The target is pyridoxine 5'-phosphate synthase from Alphaproteobacteria, possibly just one domain of it: MRISLFVAPDPVQIEAARALNADIVELHTGTWCDLRAAGKDAEAESEFARLAAAAAQAADLGLEVHGGHGLDYVTARQMAGLPQVVELNIGHYIIGEAVFHGLESVIRRMRDVIAHGRTHLRTEQAA

The starting design is a 64-residue minibinder: MSLAERVLERALSNGELRFISSDGVPYRVTSVEEYKENGVAKALFRFSSDDGREIELVATIKVQ

Predicted complex (target, then binder):
Amino acid sequence: MRISLFVAPDPVQIEAARALNADIVELHTGTWCDLRAAGKDAEAESEFARLAAAAAQAADLGLEVHGGHGLDYVTARQMAGLPQVVELNIGHYIIGEAVFHGLESVIRRMRDVIAHGRTHLRTEQAA
Amino acid sequence: MSLAERVLERALSNGELRFISSDGVPYRVTSVEEYKENGVAKALFRFSSDDGREIELVATIKVQ
């Protein structure tokens, strides 16, 4: 049995999760996803930087890092590029897409975009 | 044992339900509220600082 805490990507919330001796933090991606959907690119880039920093902080404290809320194909791909993030929770988007495209097709596509996002293992790129 | 009790027991095993943030601000747990959402047990923890800052964290159980 593992305890997961759903947190904003704020340094103080990561510290609070550590103080509660949680196993997992799930970083709330909703603000980032909303900013992208609204076309607020600079604000979205700033929020993604907060997500990246929170992932690194949590991993440094020994917490397992997940991400979720509001993810679609594009945002899931980008979150998967964070090396500390080991799981993405994508529920509402998958269900909505499955209505039009079938559940198996949507799950397969989502797995493919997440695999592409983990390109930090690219063999053709310089270290 | 409830979810809230499990989290509190684990936290208390290493000290009090409080911490000092990296910028030096002390926080302590001021409330715990247990509930279910879509059949899933959840516990809402609130931390508060002396200067009126508040944060909320939602705990759940992961099966894996």

The site spans a target helix running through V12 to L20, the neighboring strand from I3 to V7, and nearby loop residues. The binder pairs its fourth strand with the target's strand and rests its sheet and helix against the surrounding side chains.

All structures and changes in binding here come from computation, not measurement. Each candidate is made from the best design so far, the reference, and compared with it.

## R6N/R10I/A59N/T60D

How does R6N/R10I/A59N/T60D affect affinity? Predicted affinity drops sharply, and the starting design stays the reference.

In the reference, binder R6 touches target M1, R10 forms a salt bridge with target D23, and A59 and T60 lie along the target's strand. The candidate has no reliable bound pose, so the damage can't be traced to one edit.

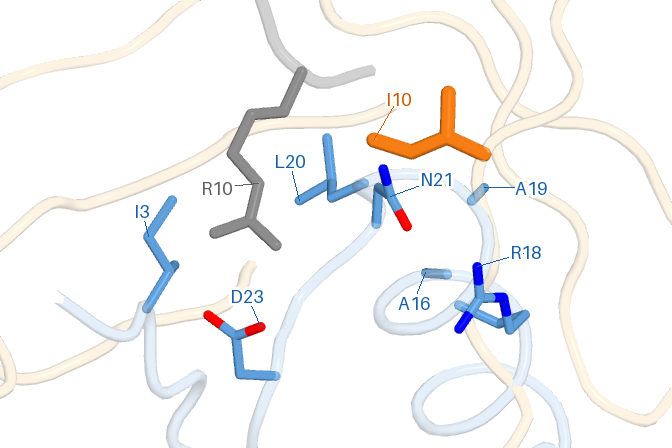
R10I, laid onto the earlier design's pose near target I3, N21 and D23, with the old side chain gray, the new one orange and target residues blue. Dashes in these pictures mark polar contacts in a single prediction; the discussion ignores those that don't recur across predictions.

## K62I

Is K62I at least as good as the reference? Yes, it is predicted to roughly match it, and the reference stays.

Isoleucine at this binder loop position keeps the backbone hydrogen bond to target R2 and the packing on S4. It lets go of target I24, apparently at little cost.

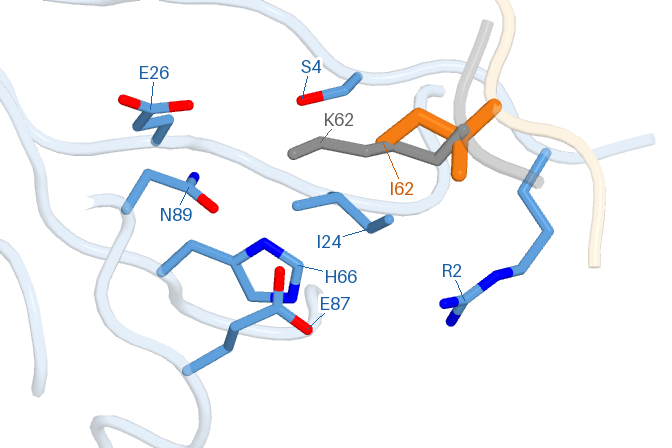
K62I beside target R2, S4 and I24.

## F19I

Does F19I weaken or strengthen the binder's grip? It weakens the modelled grip severely and is dropped.

Binder F19, on the first strand, covers V12, E15, A16 and A19 of the target helix. With isoleucine, no dependable pose emerges. A shorter, branched side chain probably can't replace the ring's broad face.

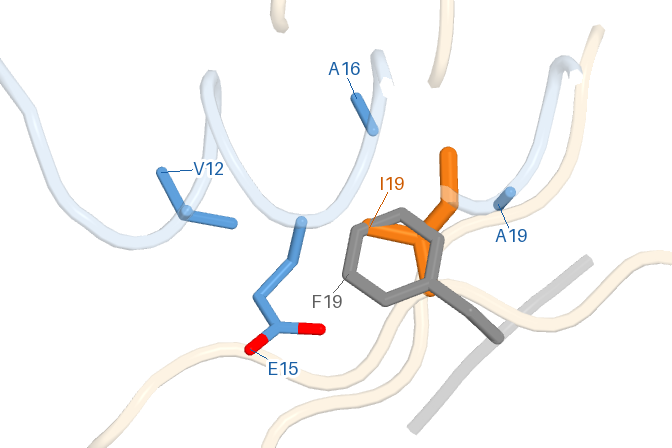
F19I at target V12, E15, A16 and A19.

## E16G/V58I

What does E16G/V58I do to affinity? Predicted affinity rises, and this candidate becomes the reference.

Binder I58 keeps valine's backbone pairing with target F6. Loop residue E16 had no stable contact, and glycine only grazes target A19. Meanwhile, binder N14 gains a hydrogen bond to the backbone of target R18 and packs on N21. Glycine may let the loop settle differently, though neither edit is tested alone.

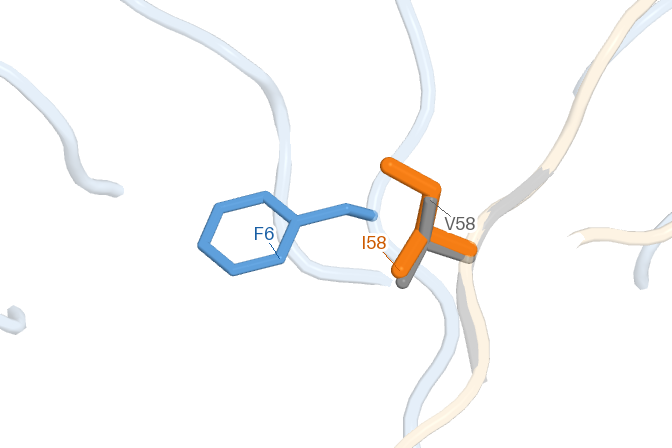
V58I next to target F6.

## S22Q/P26R/Y27W/D51A

Does S22Q/P26R/Y27W/D51A measure up to the reference? It surpasses it in the prediction, and all four edits carry forward.

Binder Q22 keeps the backbone hydrogen bond to target E15 but loses serine's side-chain bond. W27 offers target V12 a larger ring than tyrosine did, while positions 26 and 51 make no lasting target contact before or after. The contacts don't clearly explain the gain.

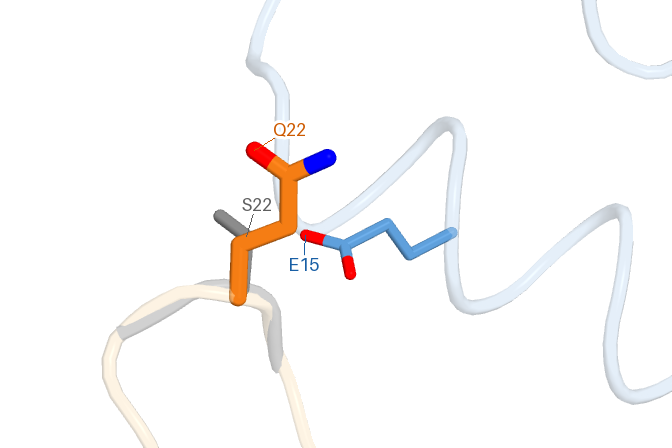
S22Q next to target E15.

## K62I on the current reference

Does K62I tighten or loosen the grip in this setting? It loosens the predicted grip and is set aside.

Binder K62 now forms a salt bridge with target E87 and a hydrogen bond to N89, and touches I24. Isoleucine trades these for packing on target R2 and S4, and binder V7 leaves target L20. Which change matters is unclear, but the same edit can evidently fare differently as its surroundings change.

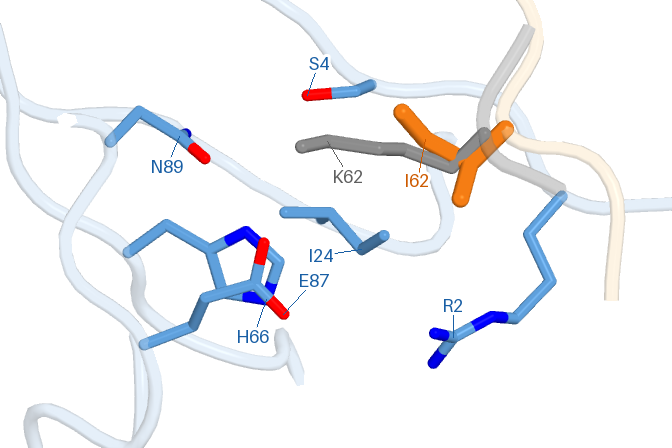
K62I among target R2, S4, I24, E87 and N89.

## R6I/F45I

How does affinity respond to R6I/F45I? Computed affinity increases, making this the new reference.

On the binder helix, R6 only skimmed target M1 and I3, whereas isoleucine packs on both, a plausible match for these greasy side chains. Binder I45 keeps phenylalanine's contact with target L20. Binder Q64 also gains target R2, while V7 loses I3 and L20. The credit belongs to the pair of edits.

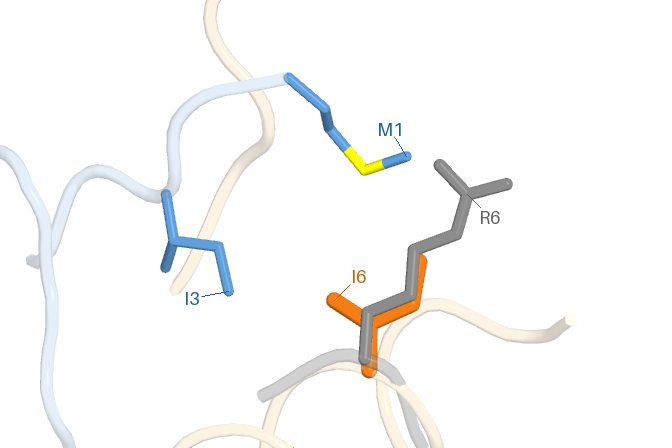
R6I beside target M1 and I3.

## L57F/A59R

Can L57F/A59R hold its own against the reference? No, it is predicted to fall far short.

Binder L57 nestles between the target's strand and helix, touching L5, V7, A16 and A17, and A59 sits just off the strand. Enlarging both leaves no credible pose. Crowding is a reasonable guess, from either edit or both.

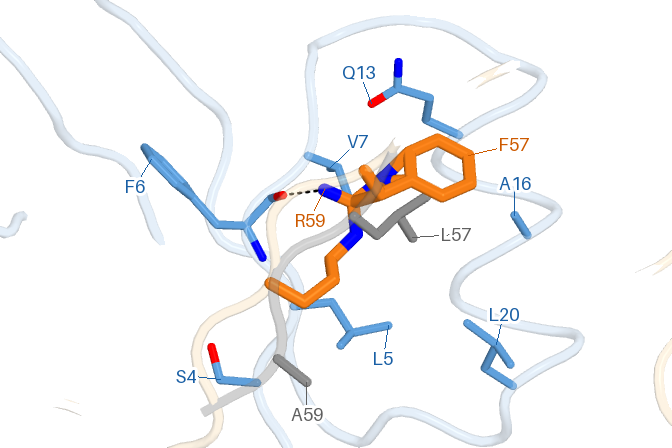
L57F/A59R near target S4, L5, V7, A16 and L20.

## K62D

Is the grip stronger or weaker with K62D? Neither: the modelled grip is essentially unchanged, so lysine stays.

Aspartate keeps the backbone bond and swaps the salt bridge with target E87 for one with target R2, while sitting near E87's like charge. These effects may cancel, and the E87 bridge looks dispensable.

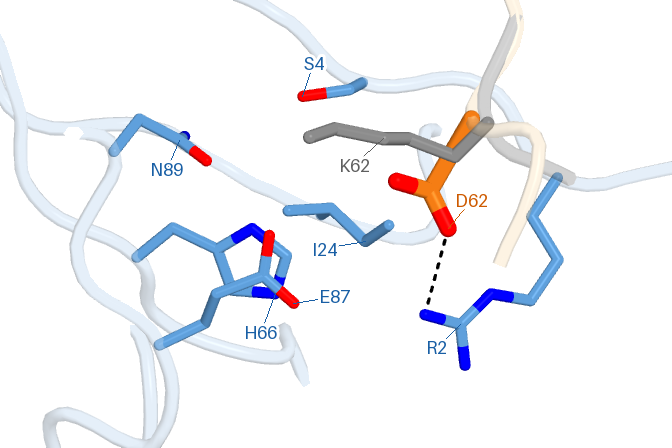
K62D near target R2, I24 and E87.

## R10N/S13N/L57Y/K62L

What is the effect of R10N/S13N/L57Y/K62L on affinity? Predicted affinity falls steeply, and none of these edits is kept.

Binder N10 loses the salt bridge to target D23, N13 loses serine's hydrogen bond to target N21, and L62 gives up target E87. Binder Y57 holds target V7 and A16 but not L5 or A17, perhaps because the ring fits poorly. Several losses could contribute.

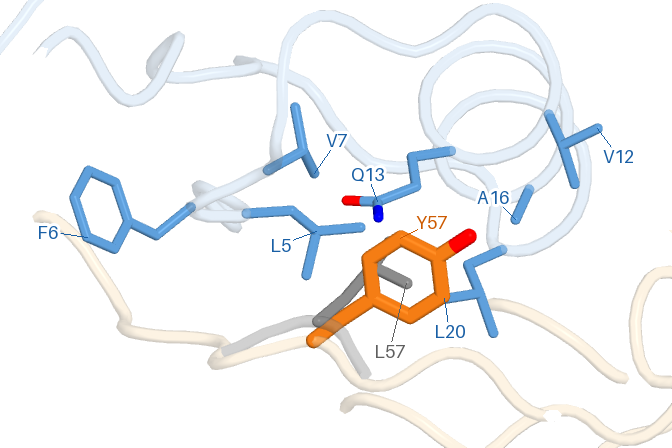
L57Y near target L5, V7 and A16.

## A11F

Does A11F clear the bar set by the reference? No, its predicted binding falls short.

Binder A11 packs on target L20, and phenylalanine reaches target A19 as well. But binder L57 shifts from target L5 and A17 toward Q13, and Q64 leaves target R2. The bulky ring may be nudging the binder out of position.

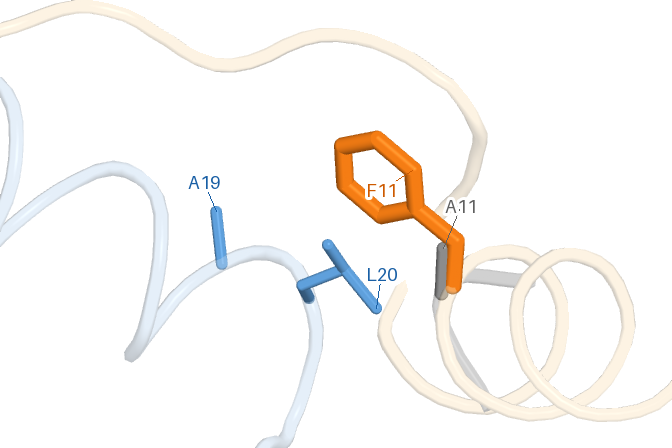
A11F against target A19 and L20.

## S21W/I55L

Does S21W/I55L help or hurt the grip? It hurts the computed grip badly, and the reference stands.

Binder S21 hardly reaches the target, while tryptophan packs on its P11, V12 and E15. Binder L55 touches target Q13, as isoleucine did. Elsewhere, binder Q22 loses its bond to target E15, and L57 loses L5 and A17. The added contacts bring no net benefit, though either edit could be responsible.

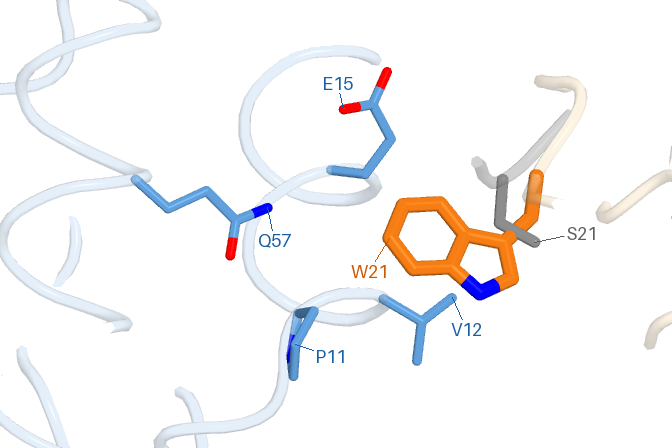
S21W by target P11, V12 and E15.

## S21H

Where does S21H leave affinity? There is no discernible predicted change, so serine stays.

Histidine also packs on target P11, V12 and E15, and adds a hydrogen bond to E15. Binder Q22 loses its own bond to that glutamate and L57 leaves target A17, which suggests an even trade.

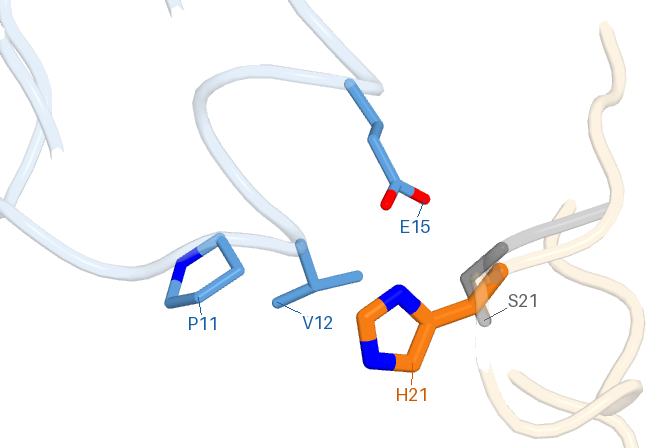
S21H by target P11, V12 and E15.

## K62H

Does K62H at least equal the reference? Yes, it is predicted to surpass it, and takes its place.

Histidine keeps the backbone bond to target R2 and the packing on I24. It also packs on R2, as binder Q64 moves off that residue, and gives up the E87 salt bridge. A polar ring may suit this partly charged spot, but aspartate touched the same residues without a gain, so the contacts explain little.

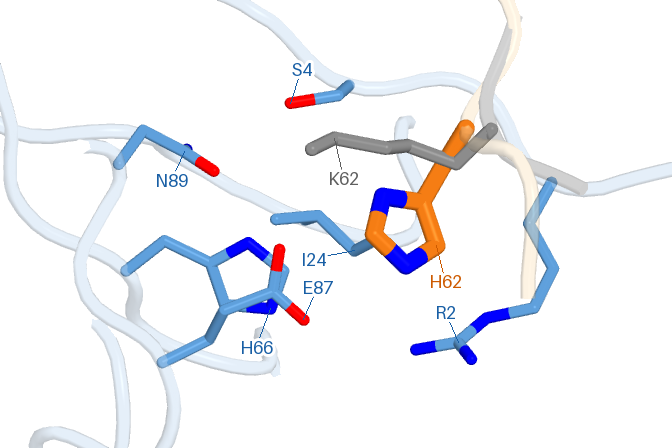
K62H among target R2, I24 and E87.

## F19E

Does F19E firm up or weaken the grip? It greatly weakens the predicted grip and is discarded.

Glutamate keeps none of the ring's contacts with the target helix, and binder A11, N14 and Q22 lose contacts too. A negative charge is probably a poor partner for a mostly nonpolar patch bordered by target E15.

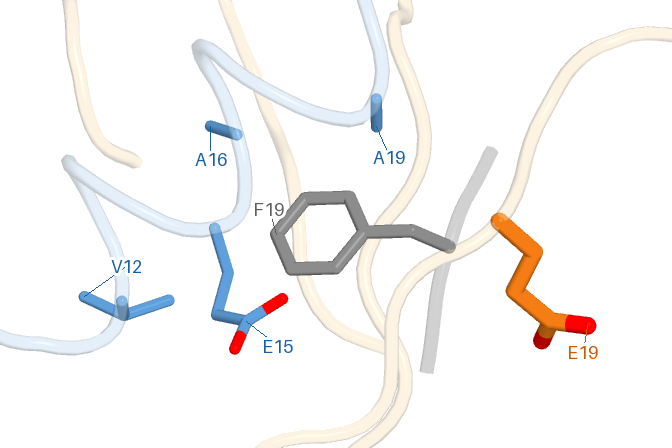
F19E at target V12, E15, A16 and A19.

## N14A/F19L/L57I/I61R

What happens to affinity with N14A/F19L/L57I/I61R? Modelled affinity drops a long way, leaving the reference unchanged.

Binder A14 can't make asparagine's hydrogen bonds to the backbone of target R18 and A19. Binder L19 covers only target E15 and A16, I57 trades target A16 and A17 for Q13, and R61 still touches target M1. Three edits thin the contact with the target helix, and their effects can't be separated.

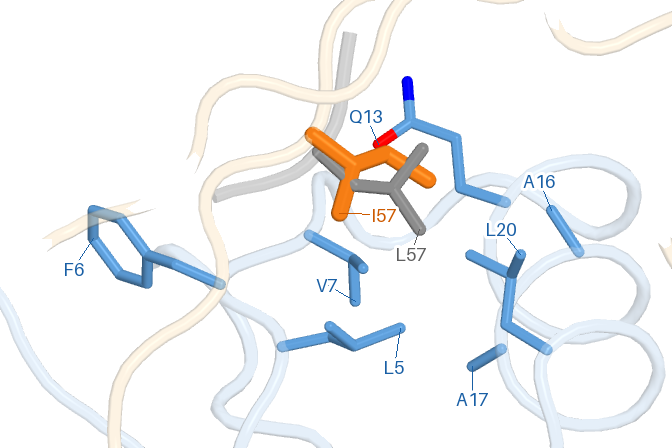
L57I near target L5, V7, Q13, A16 and A17.

## S13D/F47M

Does S13D/F47M keep pace with the reference? Yes, it about matches it in the prediction, without replacing it.

Binder position 13 only brushes target N21 either way. Methionine at 47 makes much lighter contact with target A16 and L20 than phenylalanine, and binder L57 loses L5, A16 and A17. The contacts don't show why this costs so little.

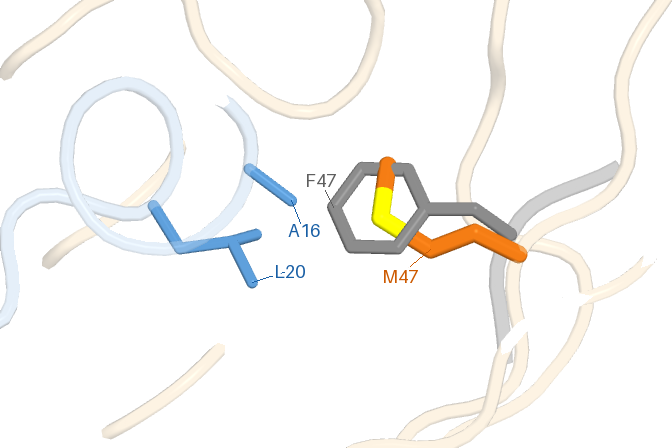
F47M beside target A16 and L20.

## R10H

Is the grip better or worse with R10H? The computed grip is weaker, so arginine stays.

Binder R10 hydrogen-bonds to the backbone of target M1 and N21 and forms a salt bridge with D23. Histidine merely packs on target I3. Shorter and mostly uncharged, it probably can't span that polar network.

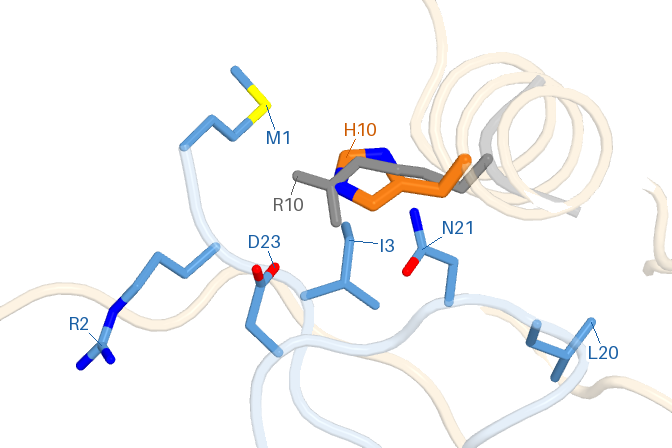
R10H near target M1, I3, N21 and D23.

## F19K/L57M/I61F/Q64E

How does F19K/L57M/I61F/Q64E change affinity? Predicted affinity plunges, and the candidate is dropped.

Binder F61 adds target I3 to its M1 contact, and E64 gains a salt bridge with target R2. However, binder K19 only grazes target A19, M57 trades target A16 and A17 for Q13, and N14 and Q22 lose hydrogen bonds. Losing the ring at 19 fits the earlier results, though it isn't isolated here.

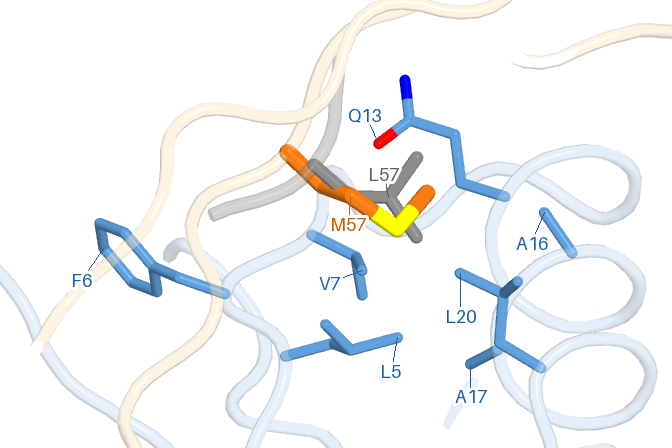
L57M near target L5, V7, Q13, A16 and A17.

## What the target wants

The best design carries R6I/E16G/S22Q/P26R/Y27W/F45I/D51A/V58I/K62H: MSLAEIVLERALSNGGLRFISQDGVRWRVTSVEEYKENGVAKALIRFSSDAGREIELIATIHVQ

It is predicted to bind far better than the starting design, with a confidently modelled interface.

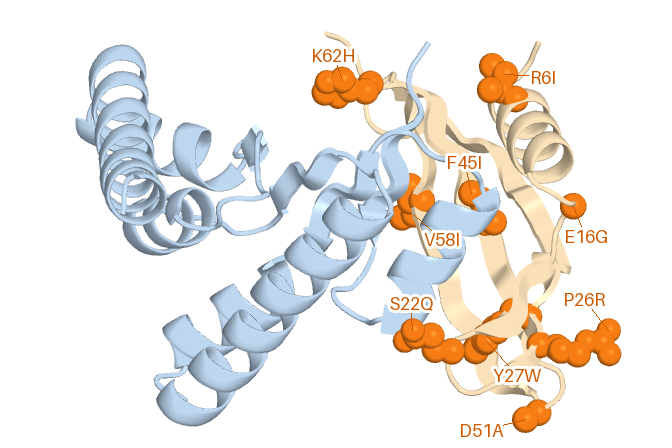
The whole final complex, with the target pale blue, the binder pale orange and side chains that differ from the start as orange spheres.

The predictions favor a binder that pairs its backbone with target R2, S4 and F6, through positions 62, 60 and 58, and covers the adjacent helix with well-fitted nonpolar side chains. Phenylalanine at binder 19 is the clearest preference, since every candidate replacing it fares far worse. Leucine looks safest at 57, although its replacements all come with other edits. Binder W27, I45, F47 and I55 complete the cover, and I6 and I61 meet the target's N-terminus.

At the polar edges, the predictions favor arginine at binder 10 for target D23 and histidine at 62 beside target R2 and I24, with N14 and Q22 supplying hydrogen bonds. They argue against charge at 19 and bulk at 11, and more tentatively against large side chains at 57 and 59. Extra contacts alone are no guarantee of better predicted binding, especially when they displace existing ones.